Side-chain replacements in a minibinder against a Prevotella DUF3127 protein

We begin with an 84-residue minibinder whose second and third helices lie against strands and loops of the target, a DUF3127 domain-containing protein from an unclassified Prevotella. All structures and binding changes here are a model's predictions, not measurements.

Target: MKNIFRVVNQSAVVNIQRQDGTQTQKCQLVMQEMGGKYENCFVATLLGNLAQMKLAQNDLVYAVLRFTARDYNGQTYMDCMVQDIVKLTEGSIF

Starting design: SYLFRMKMRSFMRKARIRIRFYRRLNRENRREVLDILLDMIRGMAREMRENPASREDRRQYRRAKRQLNRLLEEYEEEEEEENQ

Predicted structure:
């Protein structure tokens, strides 16, 4: 899924351990599809170098989202990951 | 990088044609133009993240982004007018 979003907020960055024992960074990005306050709002995960982006409230972004479903203990969970993102708000290359 | 410059040339060709017809399109087709051009901007940004870009390449990229941001501003203003 690709769309234009307004950033609502970005969580603090945390370190996490990969399966191979190496570390990477993670944060969560809350953003709303462009078009106003009644548009869909998503919580998506930024990993690695993408987690280091500095995104402020009301920044415009163009993002590629991946949704996956997983089963755990008889319950199904959905994950939303940012595969790629570019900051559109002025003054940023990325 | 050579790949970035290829992407920039492709962007400029496709943007010139689409921007020329943009105001004649209905709202759905205007959004499609924005989505196409934004995806190309994303590809160029990714290329610059992976490979160093020259000062000229960065300047051209910023110009392309500014042009696209102007179309986005117009698109958002139209939405506000329709929702009044």
């Amino acid at each position: 899924m690709k769309n234009i979003f307004r950033v609502v907020n970005q969580s603090a960055v945390v370190n996490i351990q990969r399966q191979d024992g190496t570390q990477t960074q993670k944060c969560q990005l809350v953003m709303q599809e462009m078009g106003g306050k009644y548009e869909n709002c998503f919580v998506a995960t930024l990993l690695g170098n993408l987690a280091q982006m500095k995104l402020a409230q009301n920044d415009l972004v163009y993002a590629v989202l991946r949704f996956t479903a997983r089963d755990y203990n008889g319950q199904t969970y959905m994950d939303c990951m940012v595969q790629d993102i570019v900051k559109l708000t002025e003054g940023s290359i990325f | 990088s050579y790949l970035f410059r290829m992407k920039m040339r492709s962007f400029m060709r496709k943007a010139r044609i689409r921007i020329r017809f943009y105001r004649r399109l209905n709202r759905e087709n205007r959004r499609e133009v924005l989505d196409i051009l934004l995806d190309m901007i994303r590809g160029m940004a990714r290329e610059m993240r992976e490979n160093p870009a020259s000062r000229e390449d960065r300047r051209q990229y910023r110009r392309a982004k500014r042009q696209l941001n102007r179309l986005l501003e117009e698109y958002e203003e139209e939405e506000e007018e329709e929702n009044q």

On binder helix 2, Leu38 rests against the target's Ile4, Tyr62 and Leu88, Asp39 pairs with its Lys2, and Arg42 and Arg49 pair with its Asp84. Helix 3 reaches the target's loops around Met34, Leu88 and Ile93. We compare each variant with the baseline, the best design so far.

Variant 1. Arg31→Phe is strongly disfavored by the calculation. This helix 2 arginine hydrogen-bonds to the target's Asn3, which a phenyl ring cannot do. Losing that bond may matter, though the variant cannot be placed reliably on the target.

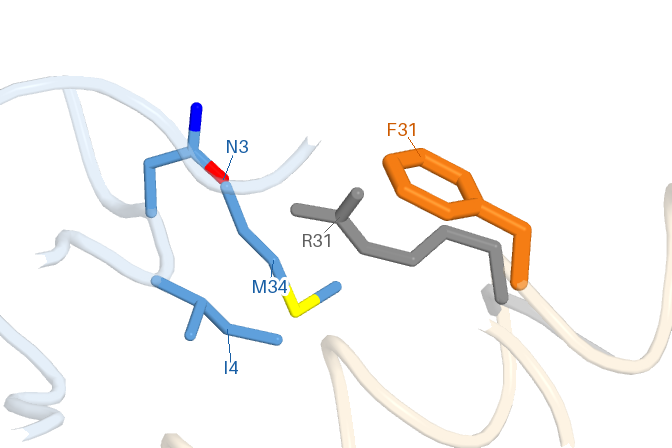
Arg31→Phe overlaid on the baseline pose, with the old side chain gray, the new one orange, and target Asn3, Ile4 and Met34 blue. Throughout, dashed lines are the polar contacts of just the one model drawn; the text counts only contacts that most of the models share.

Variant 2. With Leu38→Val, predicted affinity falls sharply. Leucine sits in the hydrophobic patch formed by target Ile4, Tyr62 and Leu88. The new pose is uncertain, but the shorter, beta-branched valine probably fits that patch poorly.

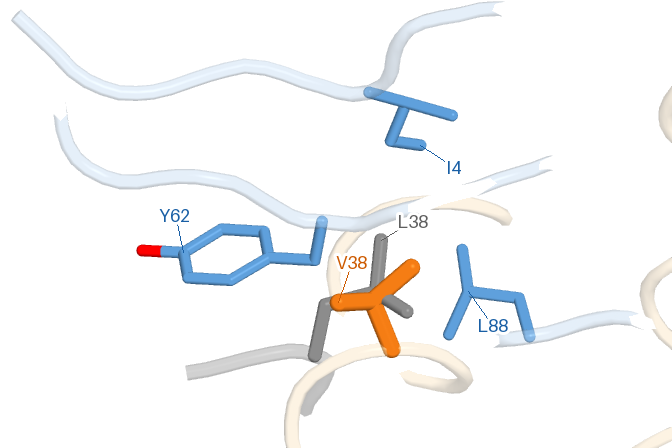
Leu38→Val beside target Ile4, Tyr62 and Leu88.

Variant 3. Glu73→Tyr gives a predicted loss. This helix 3 glutamate has no consistent partner on the target, and the variant has no dependable pose, so contacts do not explain the result.

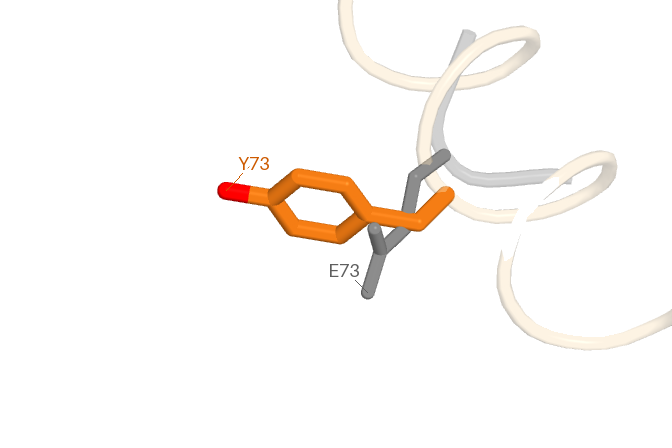
Glu73→Tyr, with no target residue near enough to draw.

Variant 4. Ile41→Trp is predicted to be very damaging. Isoleucine, on helix 2, only grazes target Val86. With tryptophan the docking becomes uncertain, perhaps because isoleucine's shape supports the binder's own packing.

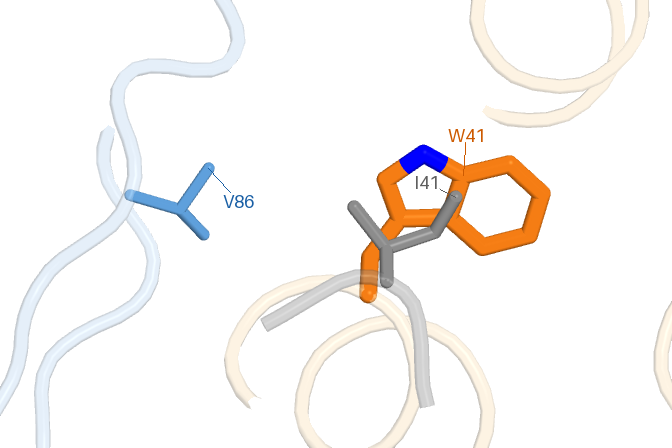
Ile41→Trp laid onto the baseline pose near target Val86.

Variant 5. The calculation disfavors Arg42→Ser. Although close to the target's positive Lys2, arginine forms a salt bridge with its Asp84 and lies against its Tyr62 and Val64. Small, neutral serine presumably serves neither role, and no clear pose emerges.

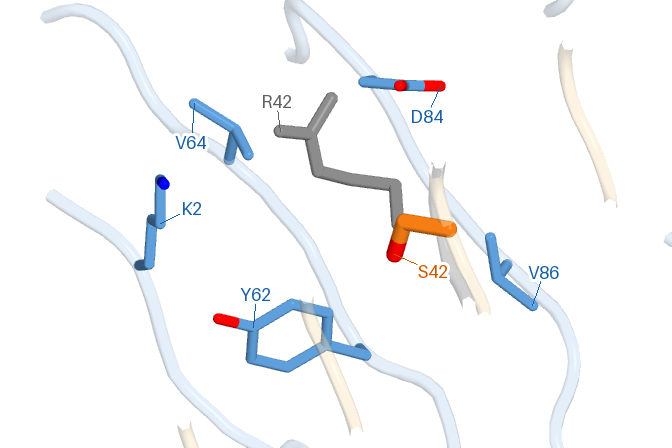
Arg42→Ser among target Lys2, Tyr62, Val64, Asp84 and Val86.

Variant 6. Asp39→Pro lowers predicted affinity. The replacement removes the charge that pairs with target Lys2, and proline tends to disrupt helices. Either could contribute, but the model cannot position this variant with confidence.

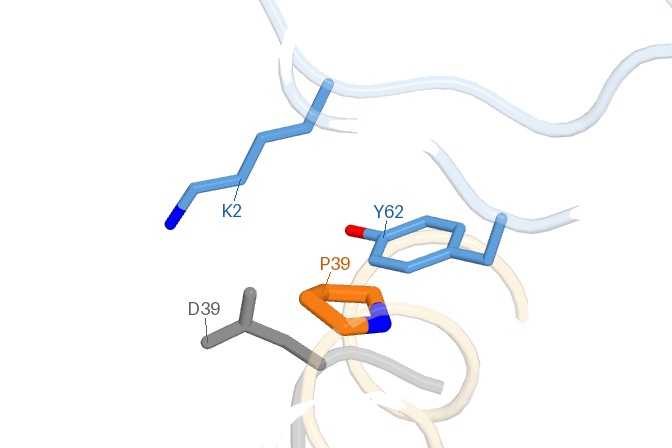
Asp39→Pro superimposed on the baseline pose by target Lys2 and Tyr62.

Variant 7. Asp39→Glu brings a large predicted gain. Glutamate keeps the salt bridge to target Lys2 and now also touches and hydrogen-bonds to target Tyr62. One extra methylene apparently adds reach while preserving charge. Elsewhere, binder Arg66 gains a salt bridge to target Glu90. We carry Glu39 forward in the new baseline.

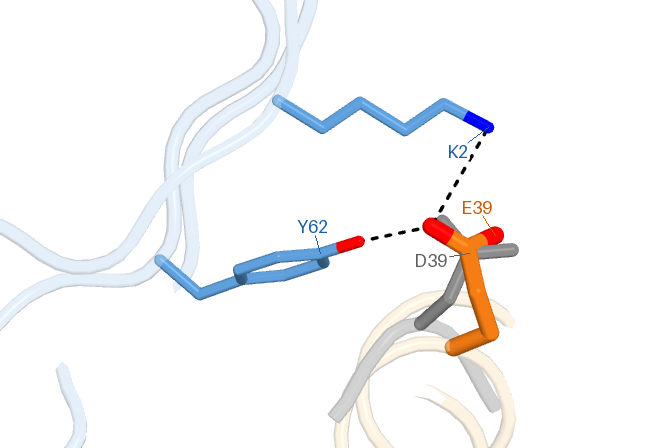
Asp39→Glu with target Lys2 and Tyr62.

Variant 8. For Ile19→Arg, the predicted loss is large. This helix 1 position makes no steady contact with the target, so the interface offers no explanation, and the new pose is unreliable. A charge here might disturb the binder's fold.

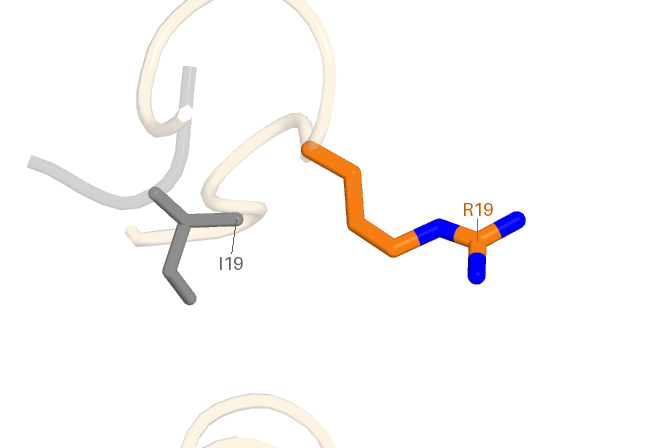
Ile19→Arg on the baseline pose, with no target residue within drawing range.

Variant 9. Tyr61→Arg makes predicted affinity fall steeply. In the baseline, this helix 3 tyrosine leans on target Ile93. A flexible, charged arginine may suit that nonpolar neighbor less well, though its placement is unresolved.

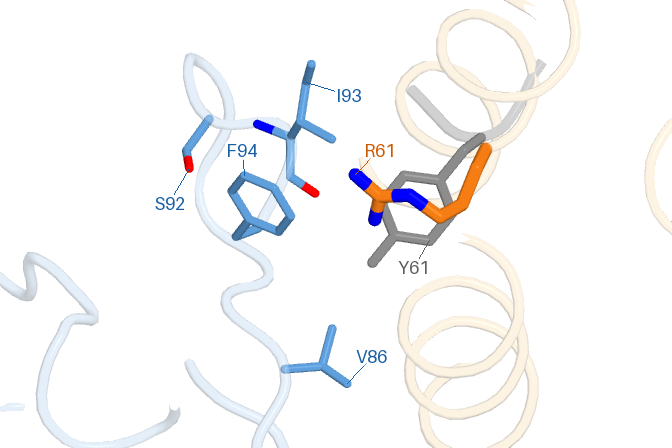
Tyr61→Arg overlaid on the baseline pose near target Val86, Ser92, Ile93 and Phe94.

Variant 10. Leu38→Asn is heavily disfavored by the calculation. There is no trustworthy pose, but a polar amide seems a poor substitute for leucine against target Ile4, Tyr62 and Leu88. As with valine, the fit to the patch is probably lost.

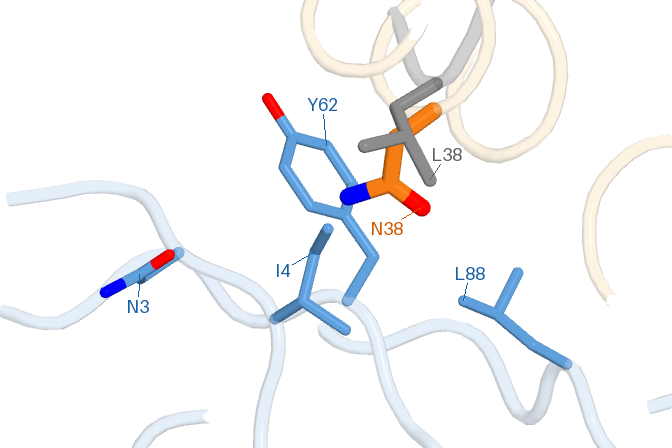
Leu38→Asn on the baseline pose beside target Asn3, Ile4, Tyr62 and Leu88.

Variant 11. Leu38→Met produces a large predicted loss. Methionine is hydrophobic and similar in size, yet it too leaves the docking in doubt. Together with valine and asparagine, it suggests that the patch needs leucine's particular shape as well as its nonpolar character.

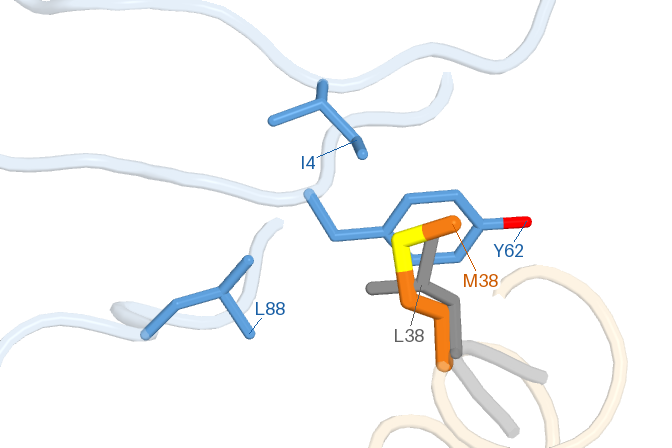
Leu38→Met with target Ile4, Tyr62 and Leu88.

Variant 12. With Ile41→Gln, predicted affinity falls far below the baseline's. Isoleucine's light touch on target Val86 hardly explains this, and the variant lacks a reliable pose. Since bulky tryptophan and polar glutamine both lose, the position may need a compact hydrophobic side chain.

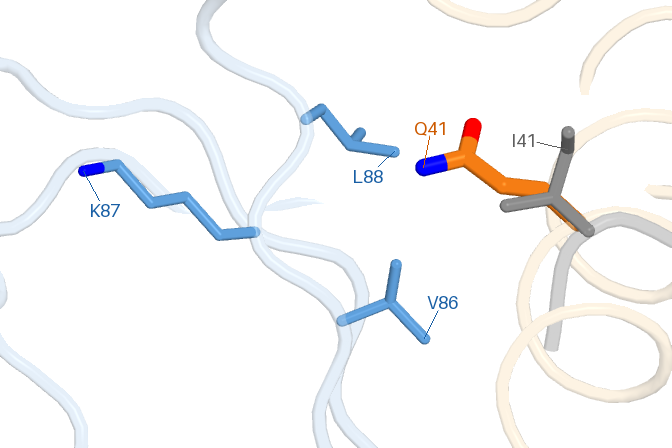
Ile41→Gln laid onto the baseline pose by target Val86, Lys87 and Leu88.

Variant 13. Glu76→Tyr is predicted to be advantageous. This helix 3 glutamate forms a salt bridge with target Arg6 and touches target Met34. Tyrosine gives up the bridge but lies against the target's Ile4, Met34 and Gly35, and that broader packing seems to outweigh the lost charge pair. Meanwhile, binder Asn69 gains packing against target Leu88, and binder Tyr75 loses its contact with Met34. Tyr76 joins Glu39 in the baseline.

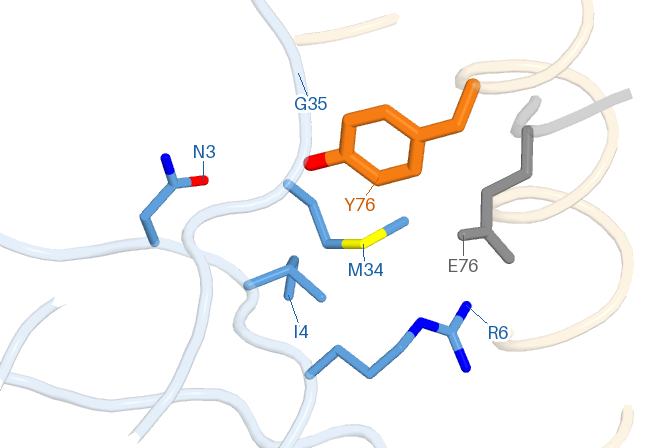
Glu76→Tyr among target Asn3, Ile4, Arg6, Met34 and Gly35.

Variant 14. Arg31→Phe, now on the updated baseline, is again predicted to be very damaging. Phenylalanine only brushes target Asn3, where arginine makes a hydrogen bond, and binder Glu79 loses contact with target Gly35. The repeat suggests that the ring is a poor substitute for arginine in either background.

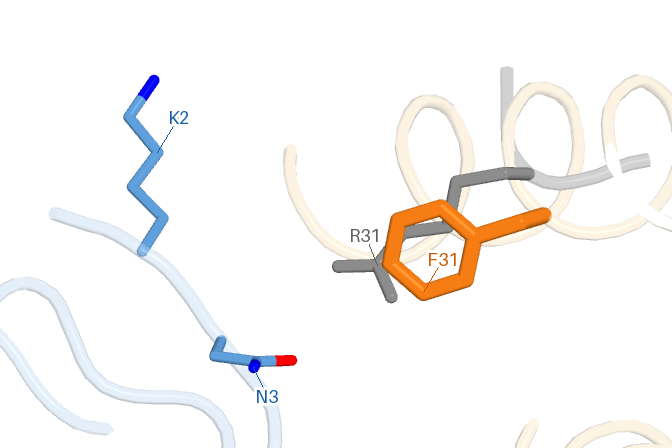
Arg31→Phe near target Lys2 and Asn3.

Variant 15. Asn69→Val raises predicted affinity. Asparagine, on helix 3, touches target Leu88 and hydrogen-bonds to its backbone. Valine drops that bond but nestles against both Leu60 and Leu88 of the target, plausibly a better match for two nonpolar side chains. Binder Lys65 gains contact with target Glu90, while binder Glu39 and Tyr76 lose their packing against target Lys2 and Ile4, respectively. Val69 enters the baseline.

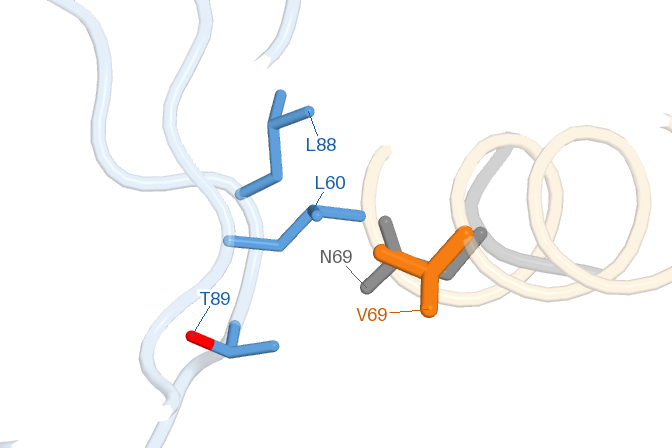
Asn69→Val beside target Leu60, Leu88 and Thr89.

Variant 16. Glu39→Leu is disfavored by the calculation. The salt bridge to target Lys2 and the hydrogen bond to target Tyr62 disappear, and leucine finds no lasting contact in exchange. Binder Arg42 also loses touch with target Val64. Position 39 appears to rely on its carboxylate, and Glu39 stays.

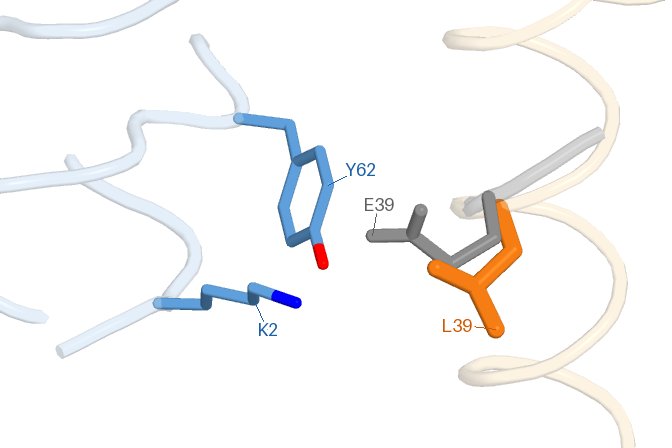
Glu39→Leu with target Lys2 and Tyr62.

The best design overall is variant 15, carrying Asp39→Glu + Asn69→Val + Glu76→Tyr. Its predicted gain over the start is large, and its interface is modelled with confidence.

Final design: SYLFRMKMRSFMRKARIRIRFYRRLNRENRREVLDILLEMIRGMAREMRENPASREDRRQYRRAKRQLVRLLEEYYEEEEEENQ

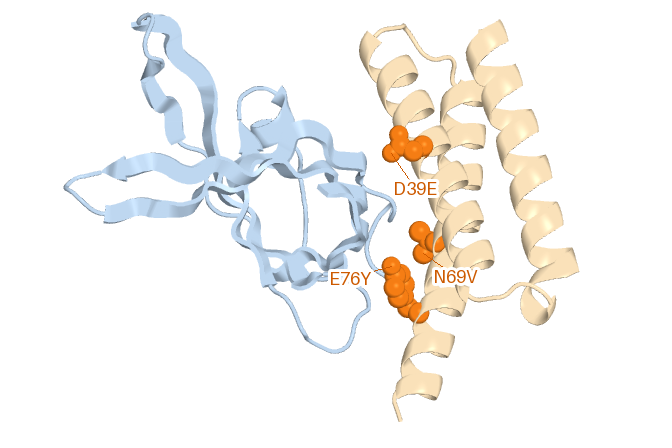
The final complex, with the target pale blue, the binder pale orange and the side chains that differ from the start as orange spheres.

So what does this target want from a binder? On helix 2, the predictions favor leucine at 38 against the target's Ile4, Tyr62 and Leu88, glutamate at 39 to reach its Lys2 and Tyr62, and arginine at 42 to pair with its Asp84. On helix 3, they favor valine at 69 against the target's Leu60 and Leu88, and tyrosine at 76 against its Met34 and Gly35. Binder Arg49 and Lys65 add salt bridges to target Asp84 and Glu90, though no variant tests them.

The predictions argue against reshaping Leu38, even conservatively, and against removing the charges at 39 and 42. They also favor keeping the binder's Arg31 and Tyr61, along with Ile19, Ile41 and Glu73. Those last three make little or no contact with the target, yet every replacement tried there brings a predicted loss.